# Mutating a minibinder against a bacterial SpoU-type methyltransferase

Target sequence: MKQLRGKSIKKYFKNQEKRSHDIILILENIQYAKNVANIFRTAESAGVSKIFLTGISQRPPFGKGLKKVSRNSENKINYEYAEKTLDILPKIREEGYHIIAIELADHNVLLPNLKEYLNDKPKVCFIAGNEDSGVNRTTLGECDIAVTIPMYGKNPSLNVNISVGIVLFSF

Starting binder: SEEAAVDNLEARFDAYQGLRDIGWTEDEALAALKGTKEQQARHKRRFRILEKVKGDPDAFQAALVAIVRQ

The predicted pose of the binder on its target:
């Protein structure tokens, strides 16, 4: 077994299978800037092509402390701000994206079934919502479906960045 | 880069820990986070190492780097 270094690391990942899906992410009303910065790092690592920041979500550039959290991923991934999620969803849908809320909702696909659900959906937009209130009710009404992470603990609580990571690495 | 590989490993470990925290078994969490059975076995060992040291930020970072360098 040989350690990957420098150019070998880059060559190794260049030879990895590319993502089969075009993935974009909407961060709707994320209250804490640290969560936004964490999600940028996670999304870049997972091969997300673009992030939309809506409402109160802090947009880059990040300050020094938050650049450490994001590992400067905001320089490697496209992003755009809009005041309201509903203002951008029509164009995203027109561009062919299937729109999926990351939520505990009754109209859902459970996380273990997400990969199969996406087999015929080459373009997917995930929406992550506010840490306390989730995805806005009106935004949720415009989504095609929710992906729901089954929870089995007494007091299940997932940070929004962790939820995003779980979803993005599941397929 | 080594930094990108460390970031990817850490993000995958955080996702794994999230599933474990909400009651998924090791095997369920590994299966849900896409990979071959060989990759799952490798991740299981690596994640057990990371779990052991996650309470010490310096040891945790060193473990991430050491795993990436293997």
């Amino acid at each position: 077994m040989k350690q990957l270094r420098g150019k070998s690391i880059k060559k190794y990942f260049k030879n990895q299978e590319k993502r089969s899906h075009d993935i974009i992410l909407i961060l709707e009303n994320i209250q804490y800037a640290k969560n936004v910065a964490n999600i940028f790092r996670t999304a870049e690592s997972a091969g997300v092509s673009k992030i939309f920041l809506t409402g109160i979500s802090q947009r880059p550039p990040f300050g020094k402390g938050l650049k450490k959290v994001s590992r400067n991923s905001e320089n490697k991934i496209n992003y755009e701000y809009a005041e309201k999620t509903l203002d951008i969803l029509p164009k995203i849908r027109e561009e062919g994206y299937h729109i999926i809320a990351i939520e505990l909702a009754d109209h859902n696909v459970l996380l273990p079934n997400l990969k199969e659900y996406l087999n015929d959906k080459p373009k997917v937009c995930f929406i992550a919502g506010n840490e306390d209130s989730g995805v806005n009710r009106t935004t949720l009404g415009e989504c095609d479906i929710a992906v729901t992470i089954p929870m089995y603990g007494k007091n299940p609580s997932l940070n929004v960045n962790i939820s995003v990571g779980i979803v993005l690495f599941s397929f | 880069s080594e930094e990108a590989a460390v970031d990817n490993l850490e993000a995958r470990f955080d996702a794994y820990q999230g599933l474990r925290d909400i009651g998924w078994t090791e095997d369920e969490a590994l299966a849900a986070l896409k990979g071959t059975k060989e990759q799952q076995a490798r991740h299981k060992r690596r994640f057990r190492i990371l779990e052991k040291v996650k309470g010490d930020p310096d040891a945790f970072q060193a473990a991430l780097v050491a795993i990436v360098r293997q």

The target is a bacterial tRNA/rRNA methyltransferase SpoU type domain-containing protein. Its site has a charged patch at Arg41 and Arg71, a hydrophobic helical surface at Ile166 and Phe169, and a loop running through Pro150, Met151 and Tyr152. The 70-residue binder meets it mainly through helix 1 and the following loop.

All structures and binding changes here are computed rather than measured. Each mutant is compared with the reference, the best design so far. Mutations are always in the binder, and their contact partners belong to the target.

## Glu10Tyr and Ile22Leu

Glu10Tyr with Ile22Leu lowers predicted affinity. Both sit in helix 1: Glu10 forms salt bridges with the target's Arg41 and Arg71, while Ile22 rests against Met151, Pro156 and Leu158. The mutant cannot be placed reliably, and either the lost charge or the altered branching could be responsible.

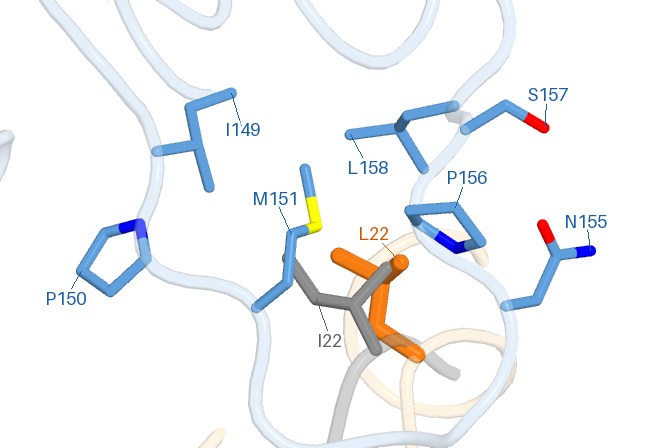
Ile22Leu near target Met151, Pro156 and Leu158, with the old side chain gray, the new one orange and target residues blue. Only one of the repeated predictions is pictured each time, with dashes for its possible hydrogen bonds; the discussion ignores those that don't recur across predictions.

## Arg69Tyr

Arg69Tyr is predicted to be deleterious. In helix 4, Arg69 lies against the target's Gln3 and hydrogen-bonds to it through the backbone. Tyrosine could keep a backbone bond, so side-chain shape or charge may matter, but the mutant's position is too uncertain to tell.

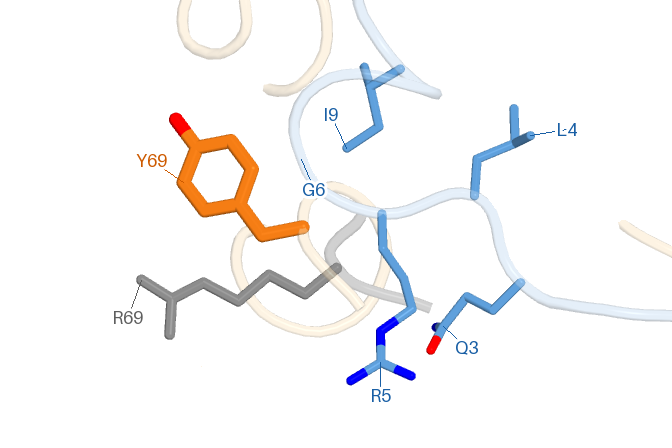
Arg69Tyr beside target Gln3, Leu4 and Arg5.

## Glu10Tyr and Ala32Gln

Combining Glu10Tyr with Ala32Gln underperforms in silico. Ala32, in helix 2, only grazes the target's Phe169 and Ser170. No dependable binding mode emerges. Tyrosine again removes the charge facing the arginines, although the larger glutamine could also interfere.

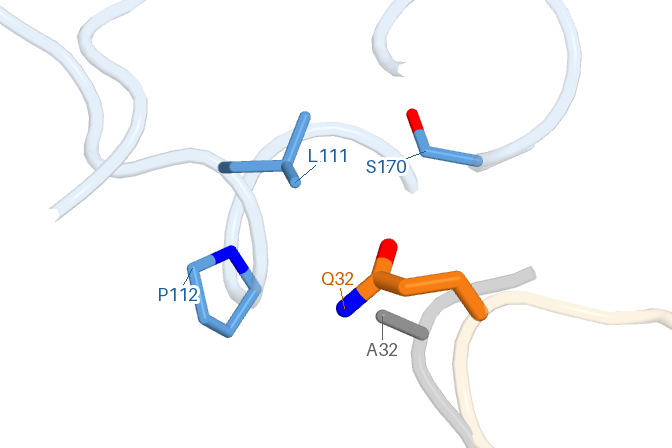
Ala32Gln overlaid on the reference pose, near target Leu111, Pro112 and Ser170.

## Arg12His and Trp24Leu

Arg12His plus Trp24Leu is expected to reduce affinity. Arg12, in helix 1, leans on the target's Phe169. Trp24, in a loop, covers Leu111, Pro112, Pro150 and Tyr152 and hydrogen-bonds to the Pro150 backbone. Histidine shortens the reach and leucine lacks a side-chain donor, but the complex is too uncertain to show either effect.

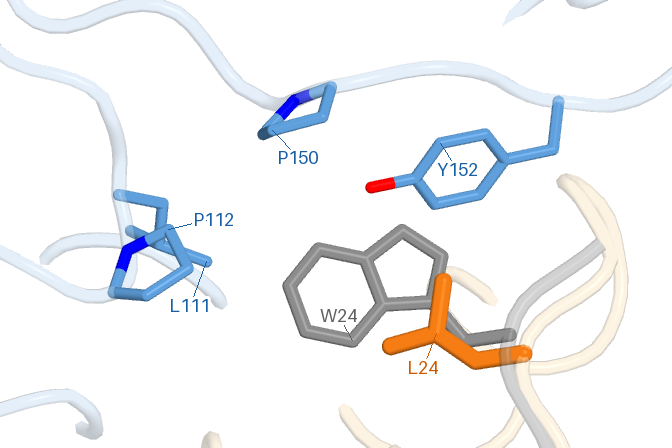
Trp24Leu overlaid on the reference pose, near target Leu111, Pro112, Pro150 and Tyr152.

## Asp7Arg

Predicted affinity is lower for Asp7Arg. Asp7, in helix 1, pairs with the target's Arg71. The mutant has no well-defined placement, plausibly because reversing the charge turns attraction into repulsion.

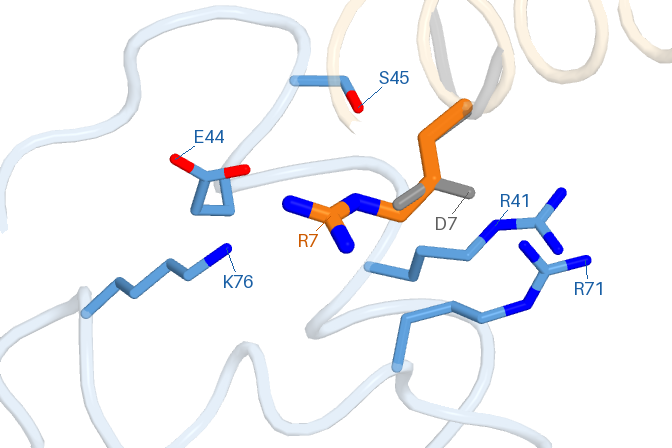
Asp7Arg overlaid on the reference pose, near target Arg41, Glu44 and Arg71.

## Arg12Tyr and Lys34Trp

Arg12Tyr with Lys34Trp comes out behind in the prediction. Lys34, in a loop, touches the target's Phe171 and shares a backbone hydrogen bond with Phe169, but sits near the like-charged Lys115. Tryptophan removes that charge, while tyrosine replaces the arginine lying on Phe169. The resulting geometry is unresolved, and neither mutation can be singled out.

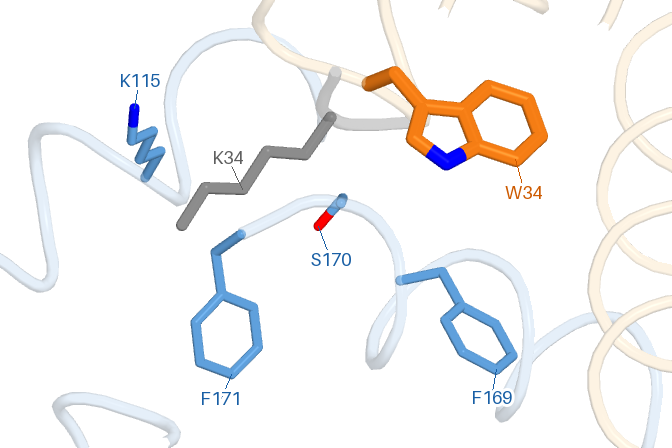
Lys34Trp overlaid on the reference pose, near target Lys115, Phe169 and Phe171.

## Ala15Ser

Ala15Ser is expected to reduce affinity. The methyl group of Ala15, in helix 1, meets the target's Ile166. The mutant's placement is unreliable. A hydroxyl is probably costly to bury here, and serine also favors helices less than alanine does.

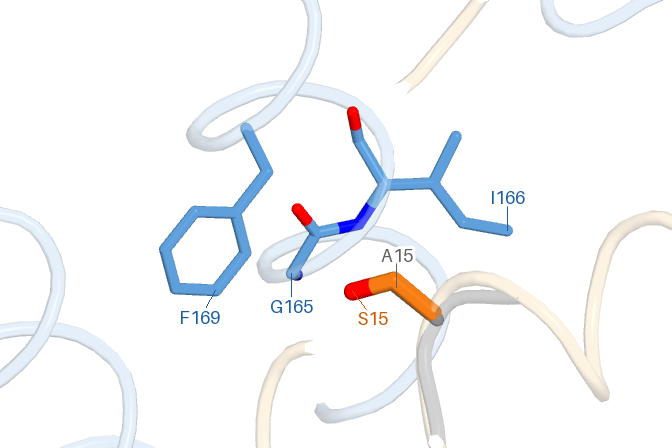
Ala15Ser overlaid on the reference pose, near target Gly165, Ile166 and Phe169.

## Asp7Tyr and Ala15Ile

Together, Asp7Tyr and Ala15Ile underperform in silico. Tyrosine cannot preserve the salt bridge to the target's Arg71, and isoleucine adds bulk where alanine meets Ile166. Either could explain the lack of a credible complex.

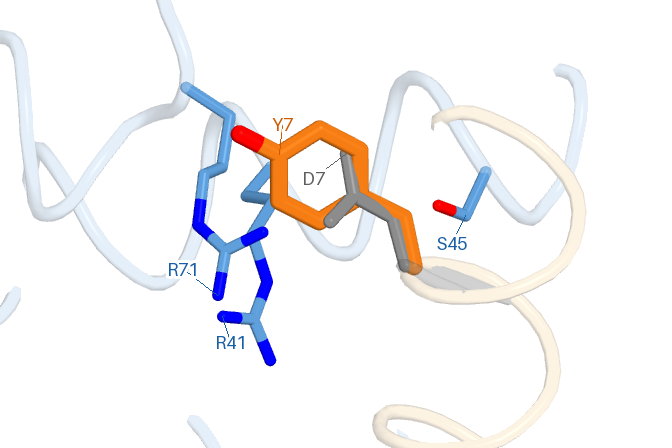
Asp7Tyr overlaid on the reference pose, near target Arg41, Ser45 and Arg71.

## Ala32Gly

With Ala32Gly, predicted affinity is lower. The mutant has no clear binding mode, which alanine's marginal contact with the target hardly explains. Glycine's flexibility may destabilize helix 2.

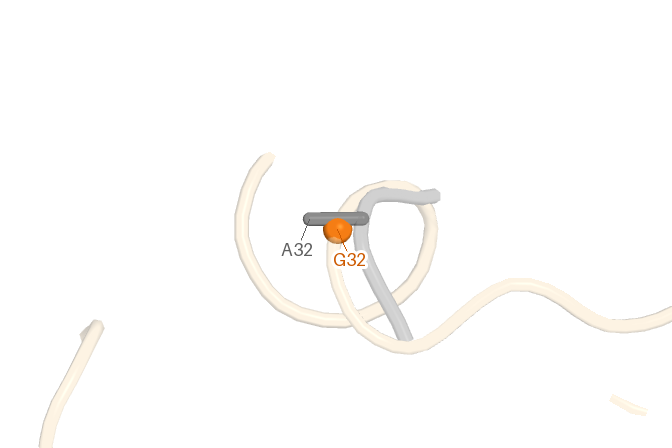
Ala32Gly overlaid on the reference pose, with no target residue close enough to draw.

## Ala11Asp and Leu19Val

The pair Ala11Asp and Leu19Val is predicted to be deleterious. Along helix 1, Ala11 touches the target's Phe169 and Leu19 touches Ile166. Aspartate puts charge against a nonpolar ring, and valine has less reach. Both are plausible costs, though the mutant cannot be positioned well enough to check.

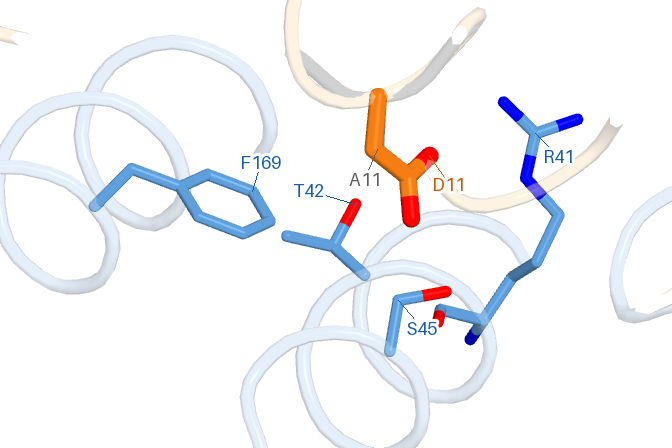
Ala11Asp overlaid on the reference pose, near target Arg41, Ser45 and Phe169.

## Glu10Leu and Asp14Glu

Glu10Leu with Asp14Glu comes out behind in the prediction. Both original helix 1 residues form salt bridges with the target's Arg41. Leucine removes one charge, and glutamate extends the other on a longer side chain. The binding mode becomes uncertain, and the starting design remains the reference.

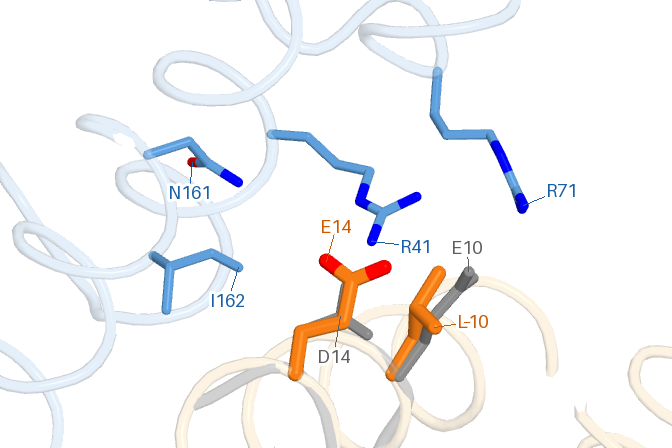
Glu10Leu and Asp14Glu overlaid on the reference pose, near target Arg41 and Arg71.

## Gly35Ser

Predicted affinity is far higher with Gly35Ser. Neither residue at this loop position makes a persistent contact with the target. Elsewhere, the binder's Leu33 gains contact with Ile166, its Glu10 stops packing against Arg41, and its Ile22 loses a backbone hydrogen bond to Gly153. These shifts do not readily explain so large a gain; serine may restrict the loop to a useful conformation. This mutant becomes the reference.

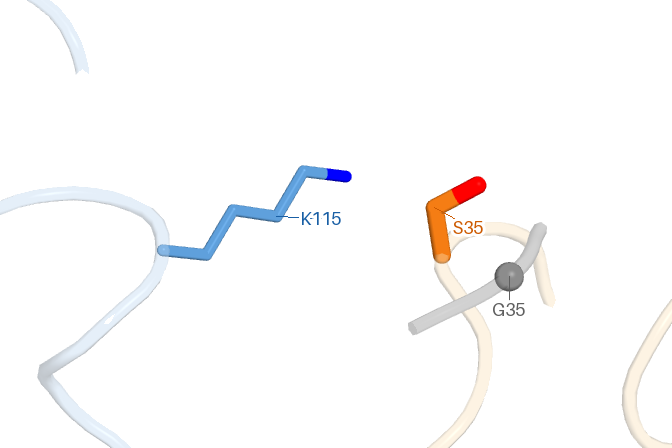
Gly35Ser near target Lys115, with the old binder overlaid on the new pose.

## Trp24Tyr and Phe60Met

Trp24Tyr with Phe60Met underperforms the new reference in silico. Tyrosine keeps the hydrogen bond to the target's Pro150 backbone and the packing against Pro150 and Tyr152, but loses Leu111 and Pro112. Position 60, in helix 4, makes no lasting target contact before or after. The cost could come from the smaller ring at 24 or from altered packing within the binder.

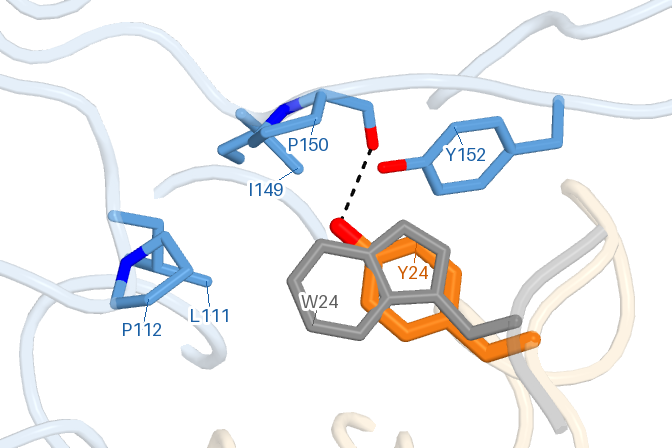
Trp24Tyr near target Leu111, Pro112, Pro150 and Tyr152.

## Arg12Ser

Arg12Ser is expected to reduce affinity sharply. The contact with the target's Phe169 gives way to a complex that cannot be modelled reliably. Arginine offers an aromatic ring both a long aliphatic stem and a positive charge. Serine has neither, and the histidine and tyrosine tried earlier also lack that combination.

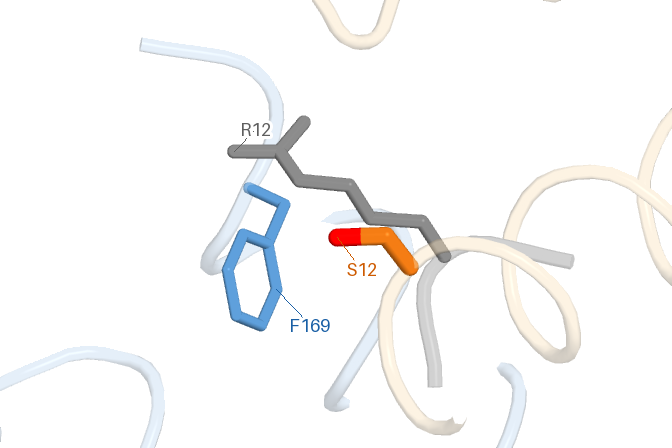
Arg12Ser beside target Phe169.

## Ala11Leu

Ala11Leu is predicted to be beneficial. Leucine keeps the contact with the target's Phe169 and also reaches Arg41, probably filling space that alanine leaves open. The binder's Asp7 gains a salt bridge to Arg41 and its Asn8 a hydrogen bond to Ser45, although its Lys34 now approaches the target's like-charged Arg19. The new reference carries Gly35Ser and Ala11Leu.

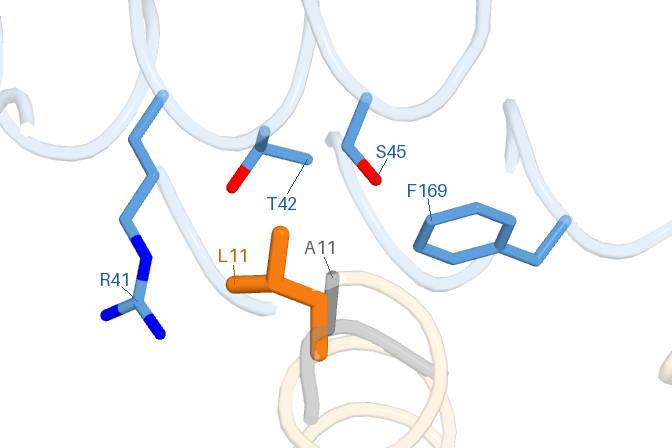
Ala11Leu among target Arg41, Thr42, Ser45 and Phe169.

## Trp24Tyr and Lys34Phe

Trp24Tyr with Lys34Phe comes out ahead in the prediction. Tyrosine again holds the target's Pro150 and Tyr152 while giving up Leu111 and Pro112. Phenylalanine makes no sustained target contact, so both lysine's proximity to Arg19 and its packing and hydrogen bond with Phe171 disappear. Relief of repulsion may help, but neither mutation is tested alone. Both are carried forward.

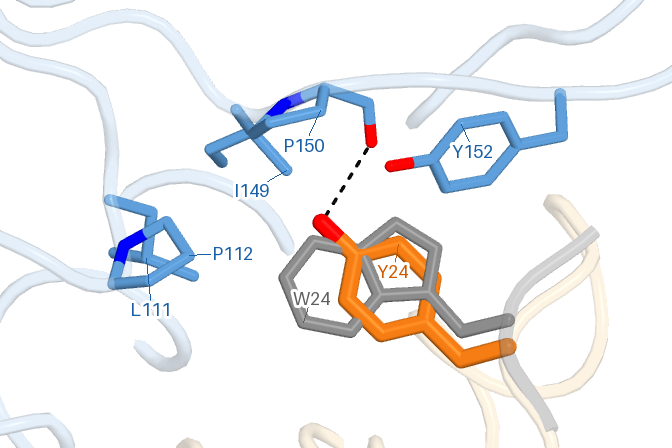
Trp24Tyr beside target Pro150 and Tyr152, with Leu111 and Pro112 also drawn.

## The resulting design

The best design combines Ala11Leu, Trp24Tyr, Lys34Phe and Gly35Ser. Its predicted affinity is far higher than at the start, and its interface is modelled with confidence. Here the binder's Ser35 hydrogen-bonds to the target's Lys115, while its Asp14 no longer shows the salt bridge to Arg41.

Final binder: SEEAAVDNLELRFDAYQGLRDIGYTEDEALAALFSTKEQQARHKRRFRILEKVKGDPDAFQAALVAIVRQ

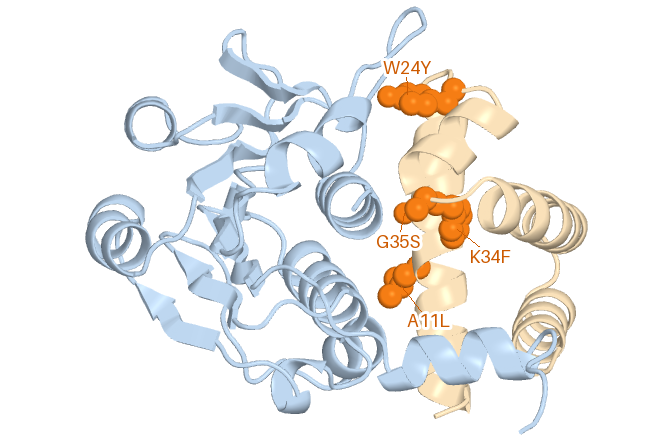
The final complex, with the target pale blue, the binder pale orange and the mutated side chains as orange spheres.

## What this target wants from a binder

The predictions favor a helix that presents acids at positions 7 and 10 to the target's Arg41 and Arg71, with Asn8 hydrogen-bonding to Ser45. The binder's Leu11, Arg12 and Leu33 cover the target's Phe169, while its small Ala15 and longer Leu19 meet Ile166. Against the target's loop, the binder's Ile22 supplies hydrophobic packing, and position 24 suits an aromatic hydrogen-bond donor, either tryptophan or tyrosine. Serine is strongly favored over glycine at 35.

The clearest changes to avoid, each predicted to be deleterious alone, are a positive charge at 7, serine at 12 or 15, glycine at 32 and tyrosine at 69. The cases for keeping Glu10, Leu19 and Ile22, and for removing the charge at 34, are less certain because they rest on paired mutations.